# Reading an antibody interface on a BcepMu gp16 family protein

The starting design is an antibody Fv, a paired VH and VL, modelled against a small phage-associated protein of the BcepMu gp16 family.

Target sequence: MPNSTINEQARREAREALERKGQTAKDFAEKHQLNPSTVYAVLSGQSQCRRGEAHRAAVLLGIKDGVIAQ

Starting design: VH: QVQLVQSGAEVKKPGASVKVSCKAFGYTFTGYYMHWVRQAPGQGLEWVGWIEADDGETNYAQKFQGRVTMTRDTSISTAYMELSRLRSDDTAVYYCARDLIYSVLYKYMAYWGQGTMVTVSS VL: DIQMTQSPSSVSASVGDRVTIACRASQSGDLRVNWYQQRPGKAPQLLIYANSFLVSGVPSRFSGSGSGTDFTLTINSLQPEDFATYYCQQGSYNPLTFGGGTKLEIK

Computed backbone of the complex, before any changes:
Amino acid sequence: MPNSTINEQARREAREALERKGQTAKDFAEKHQLNPSTVYAVLSGQSQCRRGEAHRAAVLLGIKDGVIAQ
Amino acid sequence: QVQLVQSGAEVKKPGASVKVSCKAFGYTFTGYYMHWVRQAPGQGLEWVGWIEADDGETNYAQKFQGRVTMTRDTSISTAYMELSRLRSDDTAVYYCARDLIYSVLYKYMAYWGQGTMVTVSS
Amino acid sequence: DIQMTQSPSSVSASVGDRVTIACRASQSGDLRVNWYQQRPGKAPQLLIYANSFLVSGVPSRFSGSGSGTDFTLTINSLQPEDFATYYCQQGSYNPLTFGGGTKLEIK
């Protein structure tokens, strides 16, 4: 899968946006019914965000464009 | 089905305030941003600001800073925009709008209320 | 602030024509540009989001493209219902900003 929409700049901007709100990765995860470790992995670049929960987290953070499966 | 229903038209004098409501149906209100966008007669679209329904955080366009207050009441799924010290050039249709999907970084206003005409005249 | 300059301000065209509307951002960045259609007396309707993604239910004759500072909306084979005003809007950075609009009129 190409990672053109998942890059370090987008991850940095997402982290900064959460920091401006005083919102932790855990807070974000709880709000959106995600596993906190998944949100952390997406924000740090440890996840490829190909499928499932990691993909959903990336889209919600604005790191990746896409459709969220219900 | 997502639906946004706004309060009725308002006529105000210069110097007054107006408060427009936007009641949300068909989705989890606290899961999204709510935008306010206005359109003066015969003119284009102008973003006023957004409120995050969950925590009430706001972001306003600079020209409205100090005159606009956006709030919400999560118990009735309703967003509000109050604009004070009205001038004749505030005459416009005011829309509320929700994004297509939630995103921290990007905004995609897909669901719009029917608009509320606010007329400011002396 | 990122200004969106939309051109042309109006277009006169016939049913069946192809029309392209341009939108230029005042600054480069990782911009996501949306396109809206507004018929007289109605709220805007989102057609294209994030530069090129078509909203479900929007006819395939609409398409969006662009990157950097230059973005376009293309309407192939115009239909009578397409005569409306179109707006671009950047959705990436606060304050969110719209282009000035393009009125598409029947020739």

Numbering runs sequentially along each chain rather than by an antibody scheme. Every structure and outcome here is computed, so statements about binding are predictions, not measurements.

CDR-H3 sits at the centre, where VH Tyr102, Val104 and Leu105 cover a largely helical target surface that includes Ala14, Phe28, Leu60 and Leu61. On one side, the acidic VH Glu52, Asp54 and Glu57 of CDR-H2 face target Lys21 and Lys31. On the other, VL Arg32 and Phe53 meet Asp65 in a target loop.

Each step mutates the working design, meaning the best so far, and is compared with it.

## Step 1: VH Tyr106→Ser

Problem: What happens when this CDR-H3 ring shrinks to a small polar group?

Solution: VH Tyr106→Ser scores level with the working design. Tyrosine rests against target Gly62, while serine only grazes Gly62 and Asp65. Meanwhile, VL Arg32 gains hydrogen bonds to the target backbone at Gly62 and Ile63, and VL Ala50 meets target Asp65, perhaps compensating. Tyrosine stays.

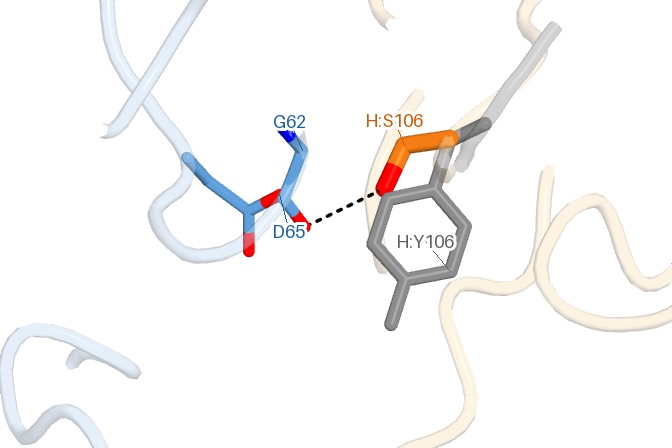
VH Tyr106→Ser, with the old side chain in gray, the new one in orange, and target Gly62 and Asp65 in blue. The close-ups each come from a single predicted structure, whose polar contacts are dashed; only those that persist from model to model count as bonds in the text.

## Step 2: VL Arg32→Leu

Problem: How does a hydrophobic residue fare in place of this CDR-L1 charge?

Solution: VL Arg32→Leu is predicted to destabilize the complex. Arginine lies against target Asp65 and forms a salt bridge that leucine cannot make. The variant has no reliable pose, however, so the cause is uncertain. Arginine stays.

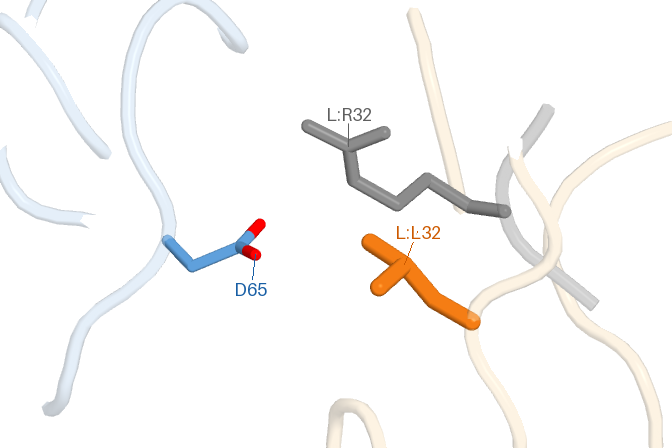
VL Arg32→Leu beside target Asp65.

## Step 3: VH Tyr102→Met

Problem: Can a flexible side chain stand in for this CDR-H3 ring?

Solution: VH Tyr102→Met scores below the working design and is dropped. Tyrosine nestles against target Phe28, His32 and Leu60. The variant cannot be placed with confidence, but methionine plausibly matches those aromatic neighbours less well than a flat ring does.

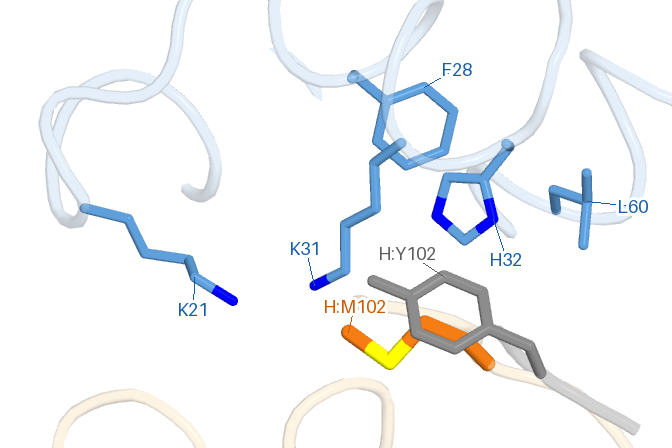
VH Tyr102→Met near target Phe28, His32 and Leu60.

## Step 4: VH Asp54→Asn

Problem: What if this CDR-H2 residue keeps its shape but becomes neutral?

Solution: The predicted effect of VH Asp54→Asn is negative. Aspartate touches target Lys31 and pairs with its charge. The new pose is uncertain, though the similar size of the two side chains points to charge as the reason. Aspartate stays.

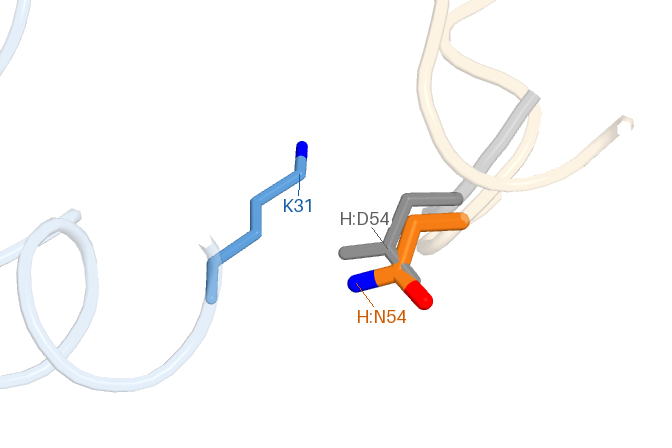
VH Asp54→Asn beside target Lys31.

## Step 5: VH Tyr102→Trp + VL Arg32→His

Problem: How do a larger ring in CDR-H3 and a histidine in CDR-L1 fare together?

Solution: VH Tyr102→Trp + VL Arg32→His scores below the working design, without a dependable pose. Tryptophan may crowd the tyrosine's site at target Phe28, His32 and Leu60, and mostly neutral histidine is unlikely to keep the salt bridge to target Asp65. Their effects cannot be separated, and neither is kept.

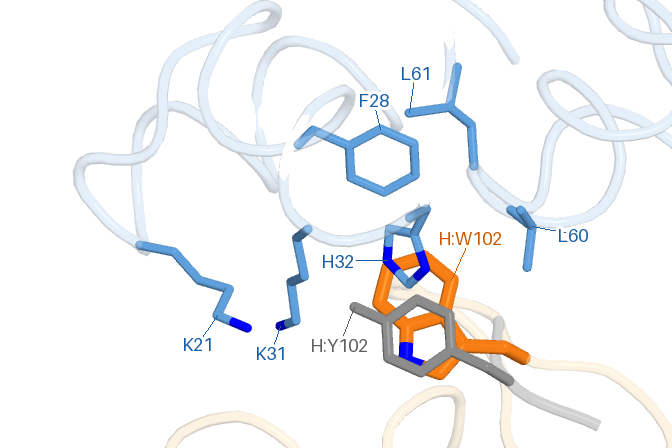
VH Tyr102→Trp near target Phe28, His32, Leu60 and Leu61.

## Step 6: VH Tyr102→Lys

Problem: What does a positive charge do at this CDR-H3 position?

Solution: VH Tyr102→Lys is predicted to destabilize the complex and is set aside. Where the lysine settles is unclear. It removes the ring from target Phe28, His32 and Leu60, and might also be repelled by target Lys21 and Lys31.

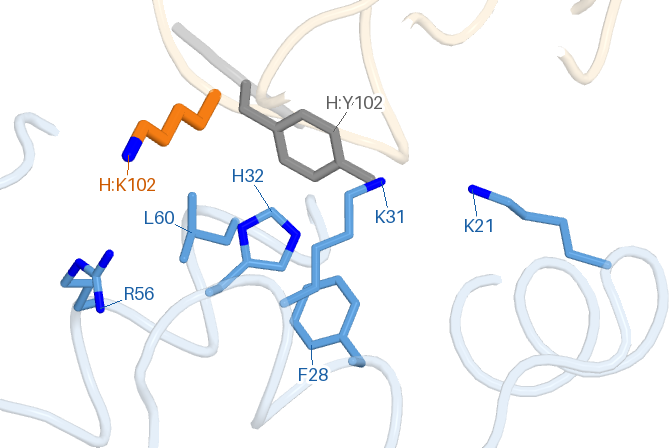
VH Tyr102→Lys, overlaid on the working design's pose, with target Lys21, Phe28, Lys31, His32, Arg56 and Leu60.

## Step 7: VL Tyr49→Met

Problem: Does a framework mutation at the edge of the interface register?

Solution: For VL Tyr49→Met, the predicted effect is negative. Tyrosine only brushes target Val67, and the variant's placement is unresolved, so the contacts do not explain the result. Tyrosine stays.

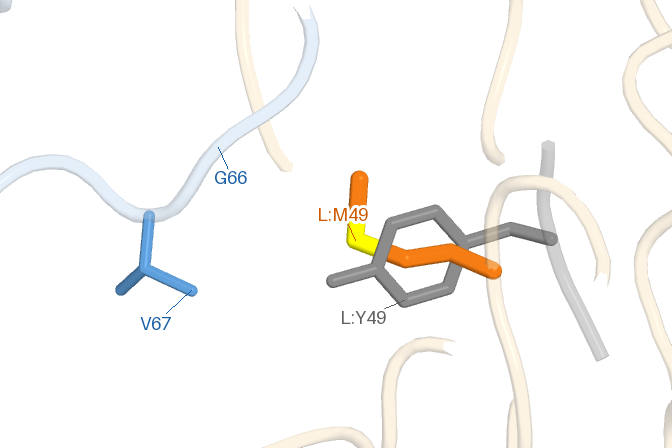
VL Tyr49→Met near target Gly66 and Val67.

## Step 8: VH Leu105→Phe + VH Tyr108→Asn

Problem: What follows when CDR-H3 takes on a ring at one position and sheds one at another?

Solution: VH Leu105→Phe + VH Tyr108→Asn scores below the working design, and both mutations are dropped. The leucine fits against target Glu13, Ala14 and Gly62, whereas the tyrosine hardly reaches target Asp65. Phenylalanine could be too bulky, but with paired mutations and no trustworthy pose, either could be responsible.

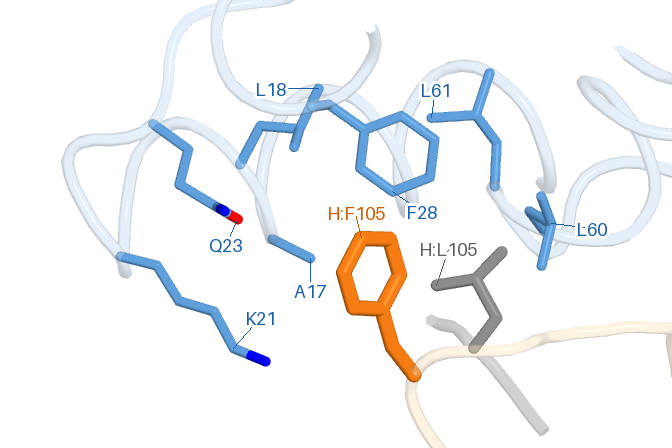
VH Leu105→Phe with target Ala17, Leu18, Lys21, Phe28, Leu60 and Leu61.

## Step 9: VH Ser103→Glu

Problem: How does a longer, acidic side chain suit the middle of CDR-H3?

Solution: VH Ser103→Glu is predicted to destabilize the complex. Serine skims the target from Val59 to Gly62. No clear pose emerges for glutamate, which may lack room or a partner for its charge along this nonpolar stretch. Serine stays.

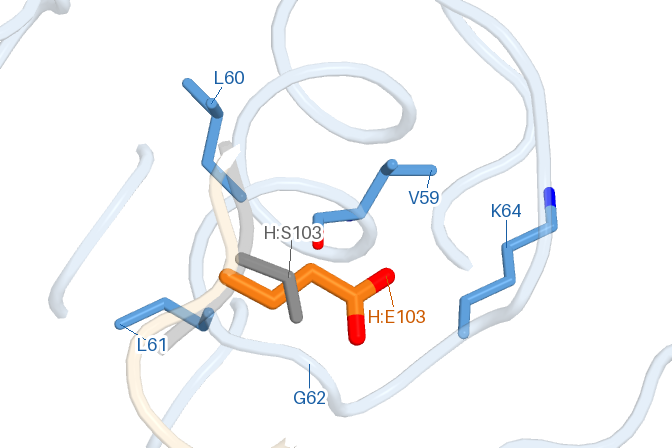
VH Ser103→Glu near target Val59, Leu60, Leu61 and Gly62.

## Step 10: VH Val104→Leu

Problem: What difference does an extra carbon make at this CDR-H3 position?

Solution: VH Val104→Leu scores far above the working design and is carried forward. Valine contacts target Phe28 and Leu61, with a backbone-to-backbone hydrogen bond to target Leu60. Leucine keeps all this and also reaches target Ala14, Ala17, Leu18 and Lys21. It probably fills a hydrophobic hollow between helices that valine leaves partly empty.

Elsewhere, VH Glu57 gains a salt bridge to target Lys21, and VL Tyr93 gains hydrogen bonds to target Gln9 and Glu13. VH Asp54 and Tyr106 lose their packing against target Lys31 and Gly62, respectively.

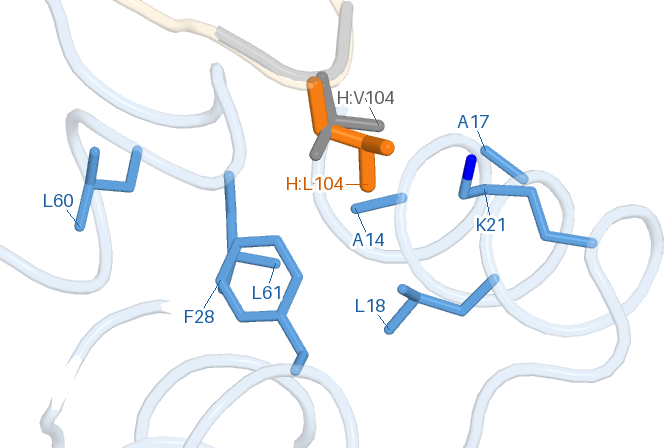
VH Val104→Leu among target Ala14, Ala17, Leu18, Lys21, Phe28, Leu60 and Leu61.

## Step 11: VL Asp30→Tyr + VL Tyr93→Phe

Problem: What comes of adding a ring to CDR-L1 while removing a hydroxyl from CDR-L3?

Solution: VL Asp30→Tyr + VL Tyr93→Phe is predicted to stabilize the complex, and both join the working design. Aspartate makes only glancing contact with target Ile6 and Ala10, while the new tyrosine lies against target Asn7 and Ala10. Phenylalanine stays against target Glu13 but gives up the hydrogen bonds to it and to Gln9. VH Glu57 also packs against target Lys21. The added CDR-L1 packing may explain the gain, though this step alone cannot show that.

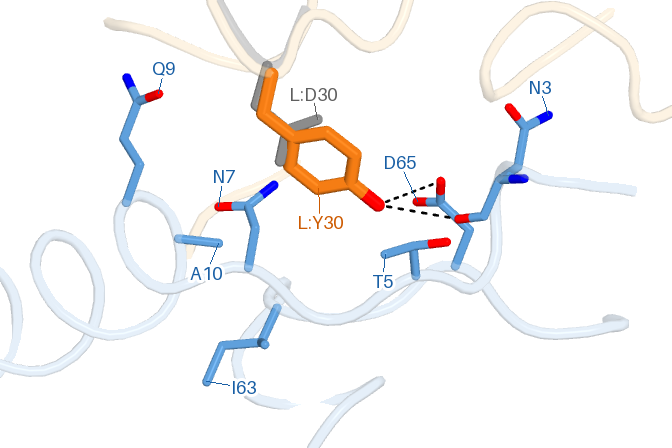
VL Asp30→Tyr near target Asn7, Gln9, Ala10 and Ile63.

## Step 12: VH Tyr106→Arg

Problem: How does a long, basic side chain compare with this CDR-H3 ring?

Solution: The predicted effect of VH Tyr106→Arg is positive, and it is kept. By now tyrosine only grazes target Gly62 and Asp65. Arginine forms a salt bridge with target Glu13, rests on Gly62 and hydrogen-bonds to its backbone. Its reach and charge appear to outweigh the loss of VH Glu57's packing against target Lys21 and of VL Arg32's hydrogen bond to target Gly62.

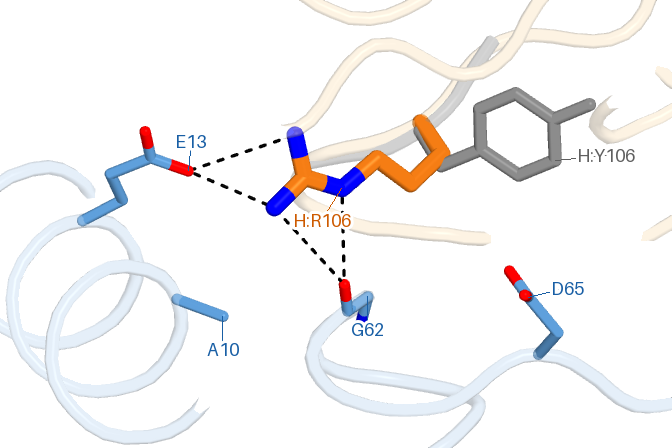
VH Tyr106→Arg with target Ala10, Glu13, Gly62 and Asp65.

## Step 13: VL Tyr30→Trp

Problem: Does ring size matter at this CDR-L1 position?

Solution: VL Tyr30→Trp scores about the same as the working design. Tyrosine now sits against target Ile6 and hydrogen-bonds to the backbone of target Ile63. Tryptophan instead lies along target Ile63, Lys64 and Asp65, apparently an even trade. Tyrosine stays.

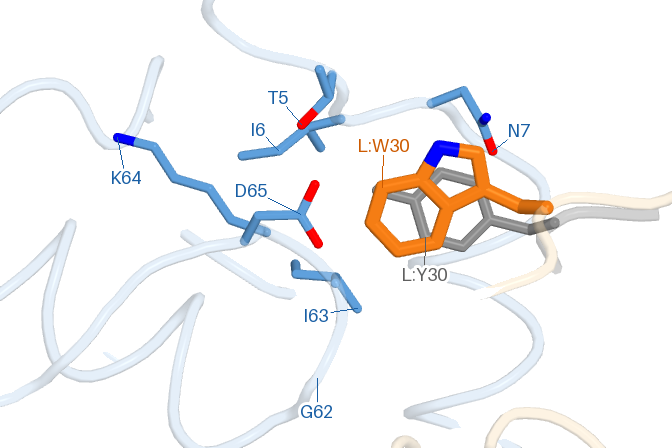
VL Tyr30→Trp near target Ile6, Ile63, Lys64 and Asp65.

## Step 14: VL Phe93→Tyr

Problem: What happens when the CDR-L3 hydroxyl returns?

Solution: The predicted effect of VL Phe93→Tyr is neutral, so phenylalanine stays. Both rings contact target Glu13. Tyrosine restores hydrogen bonds to target Gln9 and Glu13, but these may merely replace bonds to water. The tie suggests that VL Asp30→Tyr supplies the gain in step 11.

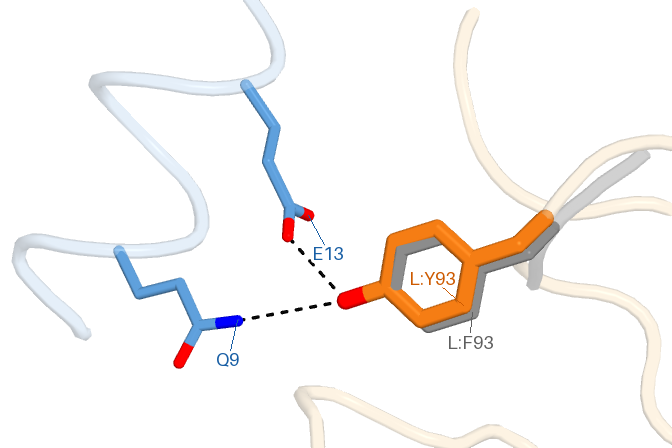
VL Phe93→Tyr beside target Gln9 and Glu13.

## Step 15: VL Arg32→Asp

Problem: What does reversing this CDR-L1 charge do?

Solution: VL Arg32→Asp scores roughly level with the working design, and arginine stays. The salt bridge to target Asp65 gives way to like charges sitting close together, and the CDR-H3 contacts shift. VH Leu104 trades target Lys21 for Ala14. VH Leu105 picks up target Ala10 but loses a backbone hydrogen bond to Leu61. VH Arg106 exchanges its salt bridge with target Glu13 for a hydrogen bond to the Ile63 backbone.

These shifts may absorb the cost. Since leucine here scores lower in an earlier design, the position's importance may depend on the rest of the interface.

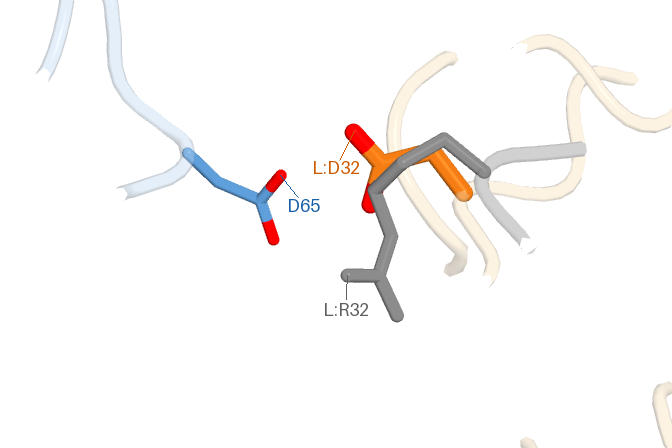
VL Arg32→Asp beside target Asp65.

## Step 16: VH Leu105→His

Problem: How does a polar ring fare in place of this CDR-H3 leucine?

Solution: VH Leu105→His scores far below the working design and is dropped. Leucine fits against target Glu13, Ala14, Leu61 and Gly62, with a backbone-to-backbone hydrogen bond to Leu61. Histidine still hydrogen-bonds to that backbone and keeps the other neighbours, but no longer packs against Leu61. The contact changes are modest for so large a fall, which may reflect the cost of burying a polar ring.

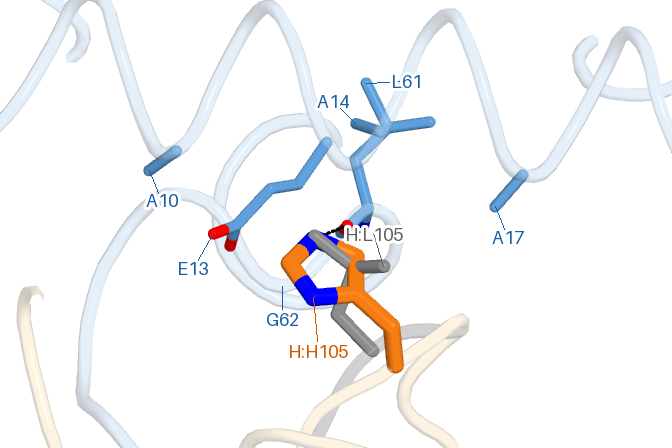
VH Leu105→His among target Glu13, Ala14, Leu61 and Gly62.

## Step 17: VH Tyr102→Gln

Problem: Can a neutral amide take this CDR-H3 ring's place?

Solution: VH Tyr102→Gln is predicted to destabilize the complex. Glutamine keeps contact with target His32 but loses Phe28 and Leu60. New contacts from VL Ala50 to target Asp65 and from VL Phe53 to target Gly66 apparently cannot replace that hydrophobic packing. Tyrosine stays.

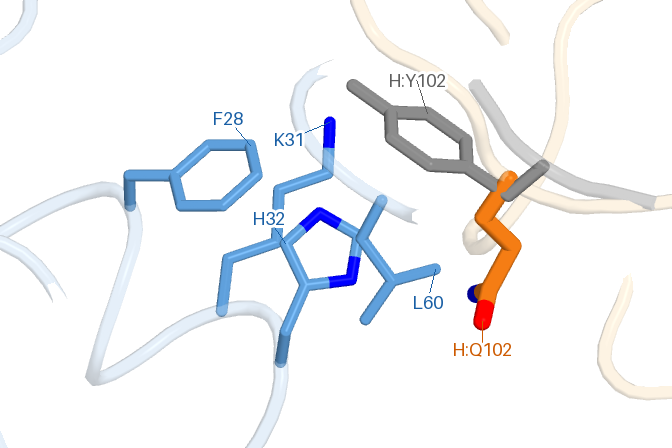
VH Tyr102→Gln near target Phe28, Lys31, His32 and Leu60.

## The final design

The best design carries VH Val104→Leu + VH Tyr106→Arg + VL Asp30→Tyr + VL Tyr93→Phe. It scores far above the start, and its interface is predicted with confidence.

Final design: VH: QVQLVQSGAEVKKPGASVKVSCKAFGYTFTGYYMHWVRQAPGQGLEWVGWIEADDGETNYAQKFQGRVTMTRDTSISTAYMELSRLRSDDTAVYYCARDLIYSLLRKYMAYWGQGTMVTVSS VL: DIQMTQSPSSVSASVGDRVTIACRASQSGYLRVNWYQQRPGKAPQLLIYANSFLVSGVPSRFSGSGSGTDFTLTINSLQPEDFATYYCQQGSFNPLTFGGGTKLEIK

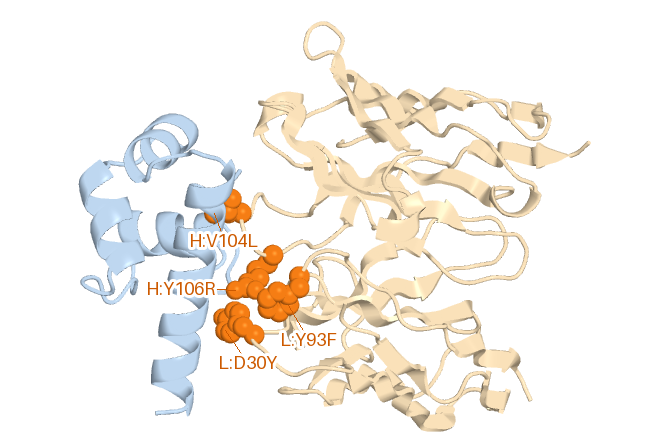
The final complex, with the target in pale blue, the binder in pale orange, and side chains that differ from the start as orange spheres.

## What this target wants from a binder

The predictions favor a closely fitted hydrophobic centre in CDR-H3. Leucine at VH 104 reaches between target Leu18, Phe28 and Leu61, leucine at VH 105 covers target Ala14 and Gly62, and both hydrogen-bond to the target through their backbones. At VH 102, tyrosine against target Phe28, His32 and Leu60 is preferred to methionine, lysine or glutamine.

Around that centre, they favor complementary charge: acidic VH Glu52, Asp54, Asp55 and Glu57 facing target Lys21 and Lys31, and arginine at VH 106 facing target Glu13. VL allows more choice, with tyrosine or tryptophan at position 30 and phenylalanine or tyrosine at 93. VL Arg32 pairs with target Asp65, although that salt bridge appears dispensable in the final design.

The predictions argue most strongly against histidine at VH 105. They also disfavor neutralizing VH Asp54, replacing the small VH Ser103 with glutamate, and putting leucine at VL 32 or methionine at VL 49, at least in the starting design.